The target is GltR, an HTH-type transcriptional regulator from Rhodobacterales, possibly a single domain of it: MDISLIKTFIEVARTGSFVAASSRLFVTQSAVSLRIQRLEDSLGHPLFIRSKAGAVLTPEGTQFERYALSLLKIWEEARQQISIPEGYTRAFYVGAEYSLWPLLGFAGWTPYRGPCPN

The starting binder is a nanobody of 120 residues: QVQLQESGGGLVQAGGSLRLSCAASGSTSNIIIMGWYRQAPGKQRELVAHSHRTGITRYADSVKGRFTISRDNAKNTVYLQMNSLKPEDTAVYYCNAGKLRSPNWADDYWGQGTQVTVSS

Residues are numbered sequentially along each chain, not by an antibody scheme. The site centers on the target's stretch from I49 to P59. The binder's CDR3 pairs its backbone with target R50 and contacts the loop from S51 to A53. CDR1 and CDR2 lie against target I49, V56, P59 and T62, while binder R58 and D61 form salt bridges with target E65 and R14. All structures and effects described here come from computer prediction, with none measured in the laboratory. Each variant is built on, and compared with, the current lead, which is initially the starting nanobody.

The first variant combines L to Y at position 100 with D to Y at position 108, both in CDR3. L100 rests on target I49, while D108 hydrogen-bonds to target S51 and the backbone of K52 and A53. Predicted affinity is far lower, and no reliable bound arrangement emerges. Losing aspartate's compact hydrogen-bond acceptors is a plausible cause, though either tyrosine could be responsible.

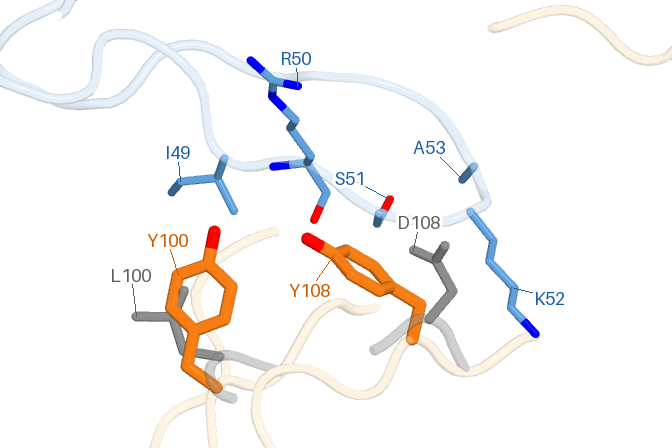
Y100 and Y108 are overlaid on the earlier pose near target I49 to A53, with old side chains gray, new ones orange and target residues blue. Here and below, any dashes link polar atoms that lie close in one sampled model; the text counts only contacts that most of the models share.

Next comes A to G at position 106, where the CDR3 backbone hydrogen-bonds to that of target R50. The calculation strongly disfavors it and cannot place the binder with confidence. Glycine keeps the bonding atoms, but its flexibility may unsettle the pairing.

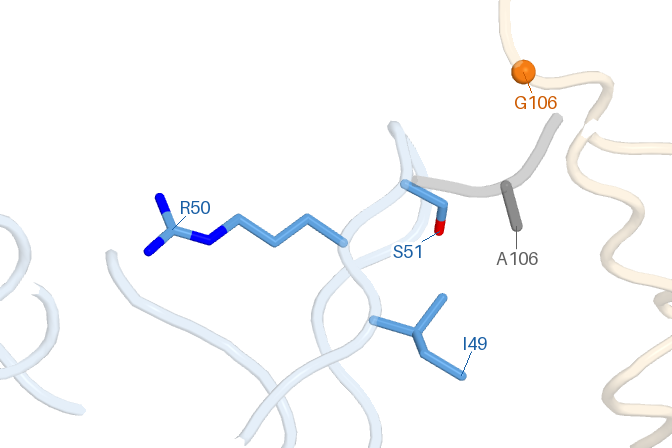
A to G at position 106 is overlaid on the earlier pose beside target I49, R50 and S51.

In CDR1, I to L at position 33 reshapes a side chain that touches target V56. Predicted affinity is essentially unchanged, so the edit is not kept. L33 reaches target I49 as well as V56, showing that an added contact need not bring a gain.

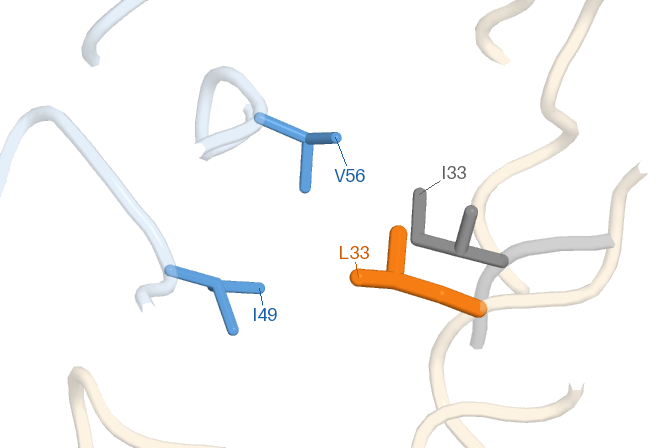
I to L at position 33 is shown with target I49 and V56.

Another variant pairs I to V at position 32 with N to R at position 104. I32 in CDR1 leans on target I49, and N104 in CDR3 makes a backbone hydrogen bond with target R50. This is expected to be a stronger binder and becomes the current lead. V32 only grazes I49, while R104 keeps the backbone bond, lies against target P46 and forms a salt bridge with E40. The new charge pair is the likelier explanation, but the edits are not tested separately.

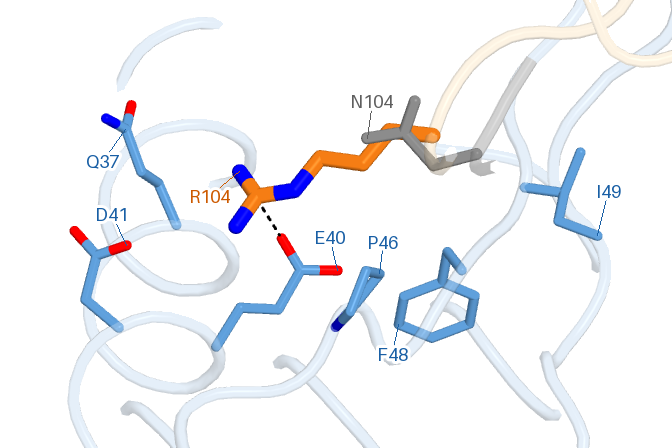
N to R at position 104 is shown with target residues including E40, D41 and P46.

A to W at position 106 puts a large ring where the binder's backbone meets target R50. Predicted affinity falls sharply, and the complex has no dependable pose. Together with the glycine result, this suggests that the position needs both a restrained backbone and a small side chain.

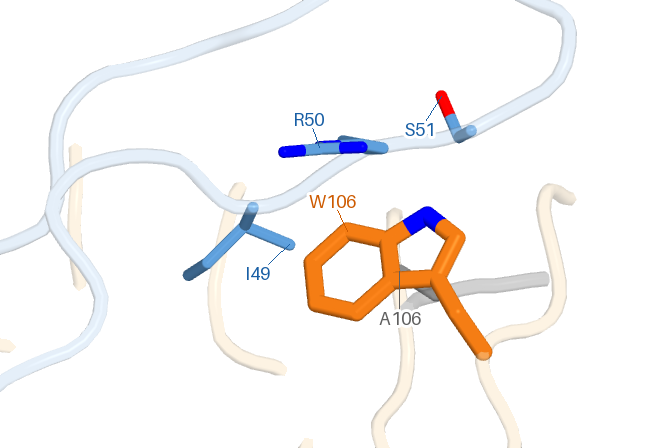
A to W at position 106 is overlaid on the earlier pose near target I49, R50 and S51.

G to L at position 98 adds a side chain to a CDR3 residue that has no consistent target contact. The calculation favors this variant, making it the current lead. L98 settles against target V56, probably burying nonpolar surface that glycine leaves uncovered.

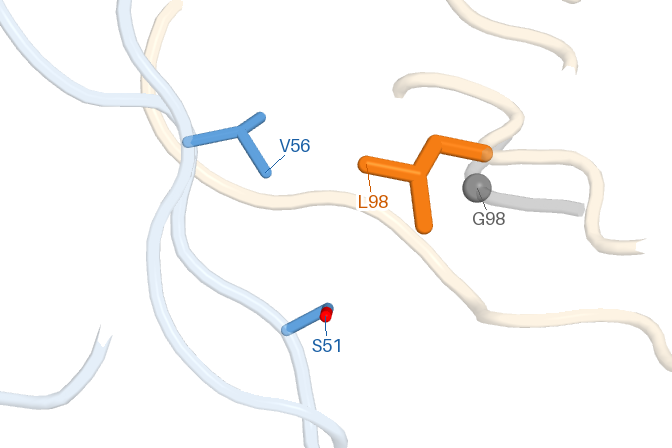
G to L at position 98 is shown with target S51 and V56.

L to I at position 98 then moves the branch point of that side chain touching V56. A weaker binder is expected. I98 still meets V56, and CDR2 gains contacts with target Q63 and T62, but binder D108 loses its bond to the K52 backbone. Branching closer to the main chain may shift CDR3 against the target loop.

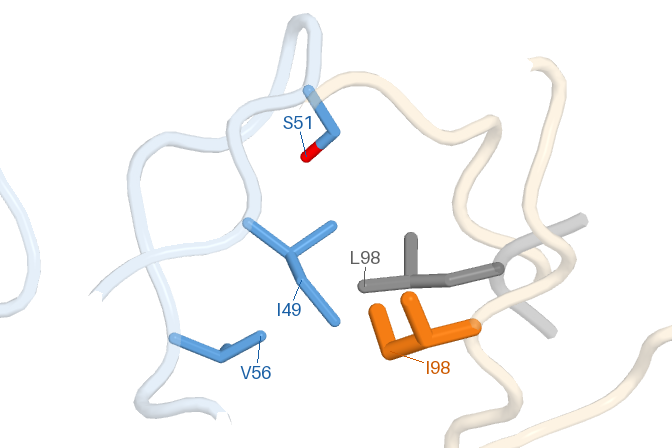
L to I at position 98 is shown with target I49, S51 and V56.

I to V at position 33 shortens the CDR1 residue resting on target V56. Predicted affinity is higher, and this variant takes over as the current lead. V33 retains the contact, and binder R104 gains a salt bridge with target D41. The smaller side chain may let the binder sit slightly differently, although the local contacts do not establish this.

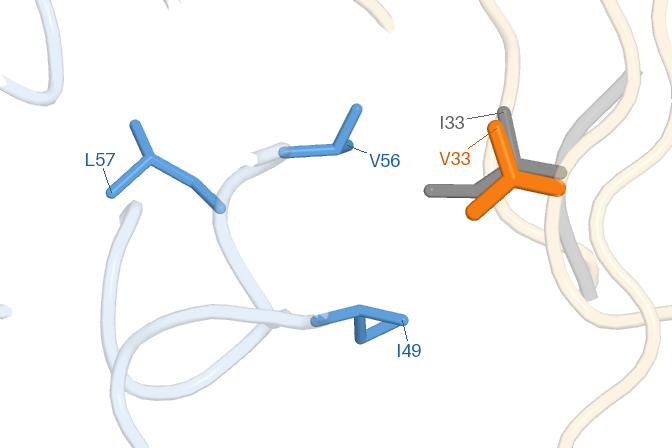
I to V at position 33 is shown with target I49, V56 and L57.

In CDR2, T to S at position 54 removes a methyl group from a residue that just brushes target P59. The calculation finds no real difference, and T54 stays. Serine makes the same marginal contact, so the methyl appears to contribute little.

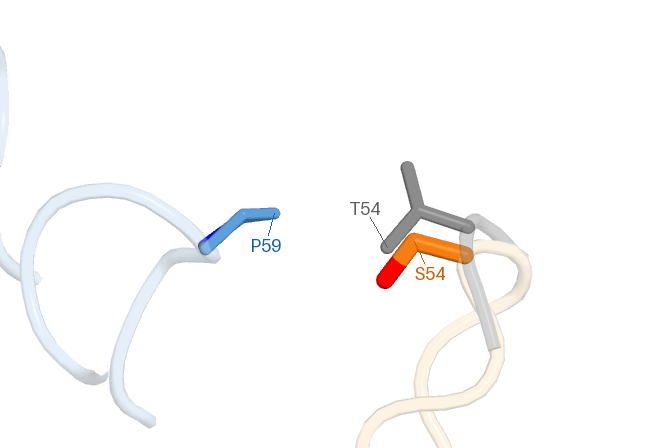
T to S at position 54 is shown with target P59.

The next variant joins P to R at position 103 with R to K at position 104. P103 skims target P46 and F48. R104 bridges to target E40 and D41, touches P46, and bonds to the backbone of R50, close to that residue's positive charge. Predicted affinity is about level, and the current lead stands. R103 lies against P46, while K104 keeps the E40 bridge and backbone bond, loses D41 and adds a hydrogen bond to Q37. These gains and losses may cancel.

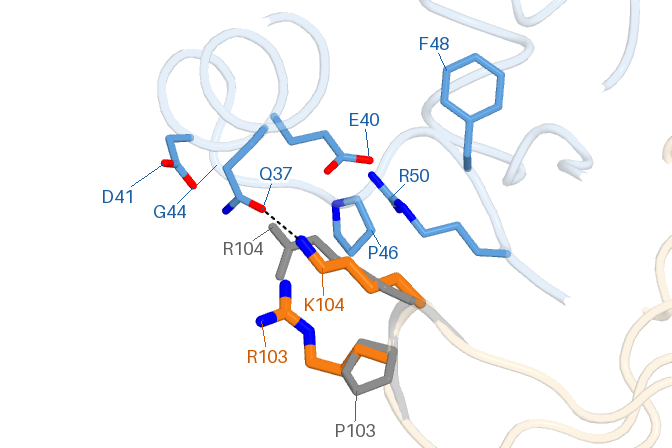
P to R at position 103 and R to K at position 104 are shown with target residues including Q37, E40, D41 and P46.

L to P at position 100 alters the CDR3 residue that covers target I49. This variant is expected to be a weaker binder. P100 makes no lasting target contact, though binder R104 presses more closely on target E40. Losing the nonpolar contact probably matters, and proline may also distort the loop.

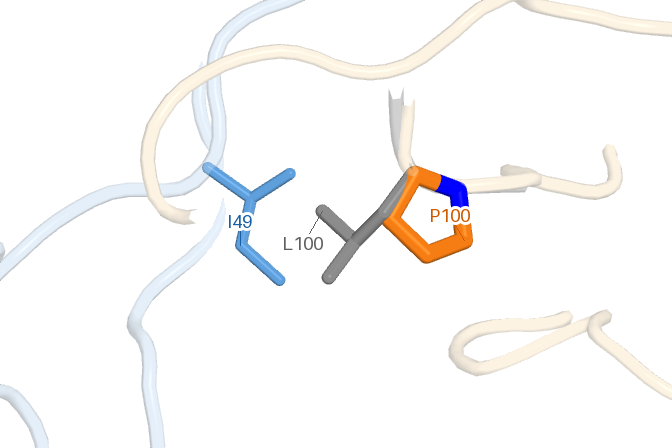
L to P at position 100 is shown with target I49.

H to V at position 52 replaces the CDR2 ring that lies against target P59. Predicted affinity is much lower. V52 has no stable contact with the target. Flat rings often fit well against proline, and valine is probably too short to substitute.

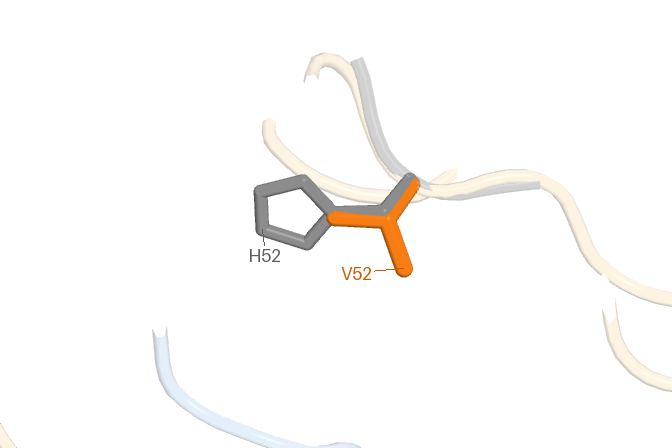
H to V at position 52 is shown with the old binder overlaid on the new pose and no target residue near enough to draw.

T to M at position 54 is tested alongside D to L at position 108. T54 sits at the edge of target P59, while D108 bonds to the S51 to A53 loop. The pair is heavily disfavored by the calculation, which finds no trustworthy binding mode. Leucine cannot make aspartate's side-chain hydrogen bonds, a likely cause, although methionine's share is unknown.

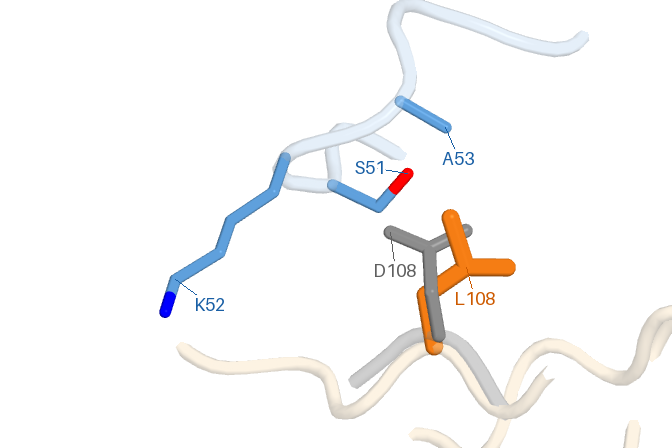
D to L at position 108 is overlaid on the earlier pose beside target S51, K52 and A53.

D to E at position 108 keeps the charge facing that loop but lengthens the side chain. Predicted affinity is lower. E108 still bonds to target S51 and the A53 backbone, but misses the K52 backbone. With this edit made alone, the result suggests that the loop is sensitive to reach even when charge is preserved.

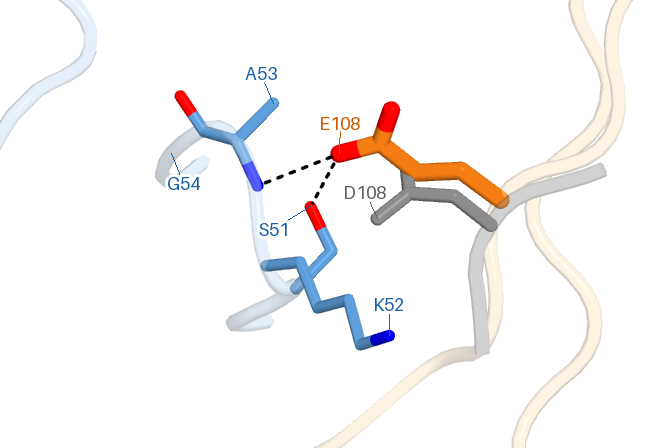
D to E at position 108 is shown with target S51 to G54.

H to R at position 50 comes with L to Y at position 98, changing two binder residues that touch target V56. The variant is expected to bind more weakly. Both replacements still meet V56, and Y98 also contacts and hydrogen-bonds to target S51. However, binder R104 moves away from target R50 and loses its bridge to D41. Added bulk at either position may displace CDR3.

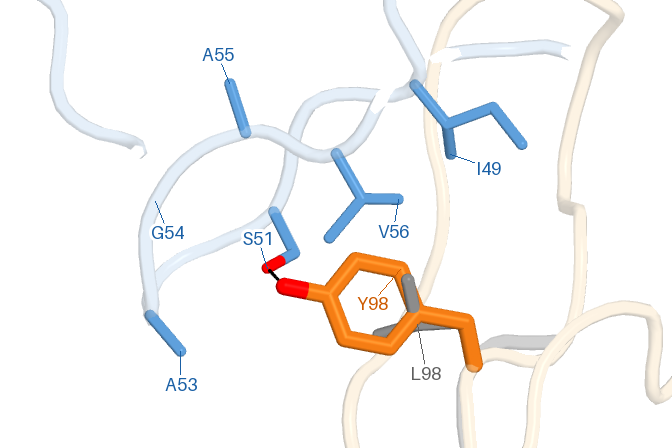
L to Y at position 98 is shown with target residues including S51 and V56.

R to N at position 58 is combined with L to W at position 98. R58 in CDR2 forms a salt bridge with target E65 and bonds to the A13 backbone, while L98 touches V56. The calculation disfavors the combination. W98 spreads across much of the target from I49 to V56, but N58 loses steady contact, binder R104 parts from target D41 and R50, and binder D108 loses its S51 bond. Broader packing apparently fails to offset the lost polar interactions, though neither edit is isolated.

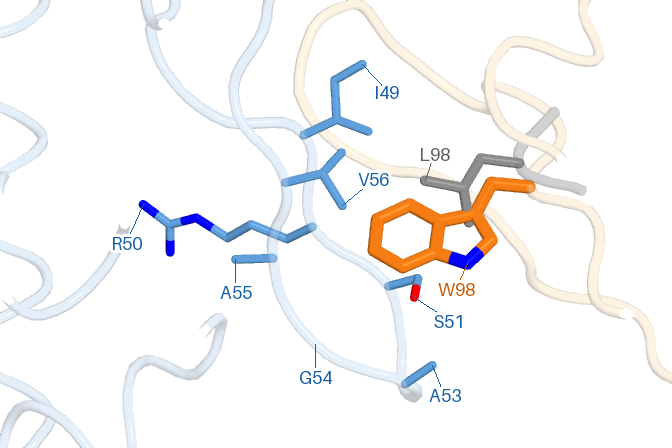
L to W at position 98 is shown with target I49 to S51 and A53 to V56.

V to I at position 33 is paired with T to G at position 54, residues that touch target V56 and graze P59, respectively. Predicted affinity drops. I33 keeps V56, G54 loses touch with the target, and binder R58 gains a contact with target L57. The bridge from binder R104 to target D41 disappears, consistent with its arrival alongside V33, though glycine may also contribute to the drop.

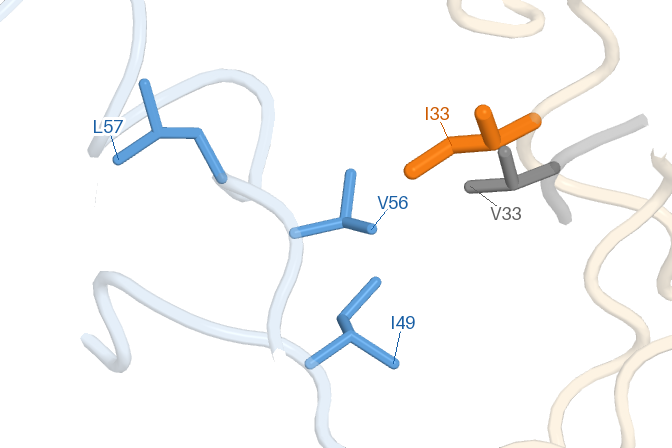
V to I at position 33 is shown with target I49, V56 and L57.

The best design overall carries V32, V33, L98 and R104. Its predicted affinity is far higher than that of the starting nanobody, and its interface is modelled with confidence.

Its sequence is: QVQLQESGGGLVQAGGSLRLSCAASGSTSNIVVMGWYRQAPGKQRELVAHSHRTGITRYADSVKGRFTISRDNAKNTVYLQMNSLKPEDTAVYYCNALKLRSPRWADDYWGQGTQVTVSS

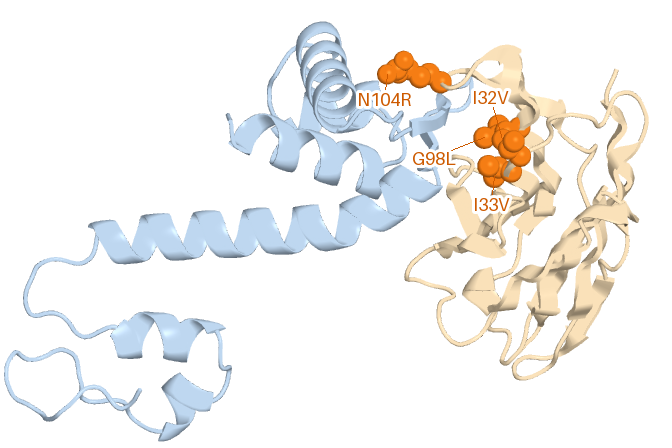
The final complex shows the target in pale blue and the binder in pale orange, with side chains that differ from the start as orange spheres.

For this target, the predictions favor a CDR3 whose backbone pairs with target R50, with alanine at binder position 106 and aspartate at 108 to engage the S51 to A53 loop. They favor modest nonpolar side chains over target V56 and I49, namely valine at binder position 33 and leucine at 98 and 100, and keeping binder H52 against target P59. The best design also places long, positive side chains at binder positions 104 and 58, facing target E40 and D41 and target E65, although their individual contributions are not isolated. Binder position 54 accepts serine or threonine. The calculations argue against glycine or tryptophan at 106, proline at 100, valine at 52, isoleucine at 98 and even a conservative replacement of D108. Variants with large rings at 98 also fare worse, so extra contacts appear to be a poor trade when they come with the loss of existing hydrogen bonds and salt bridges.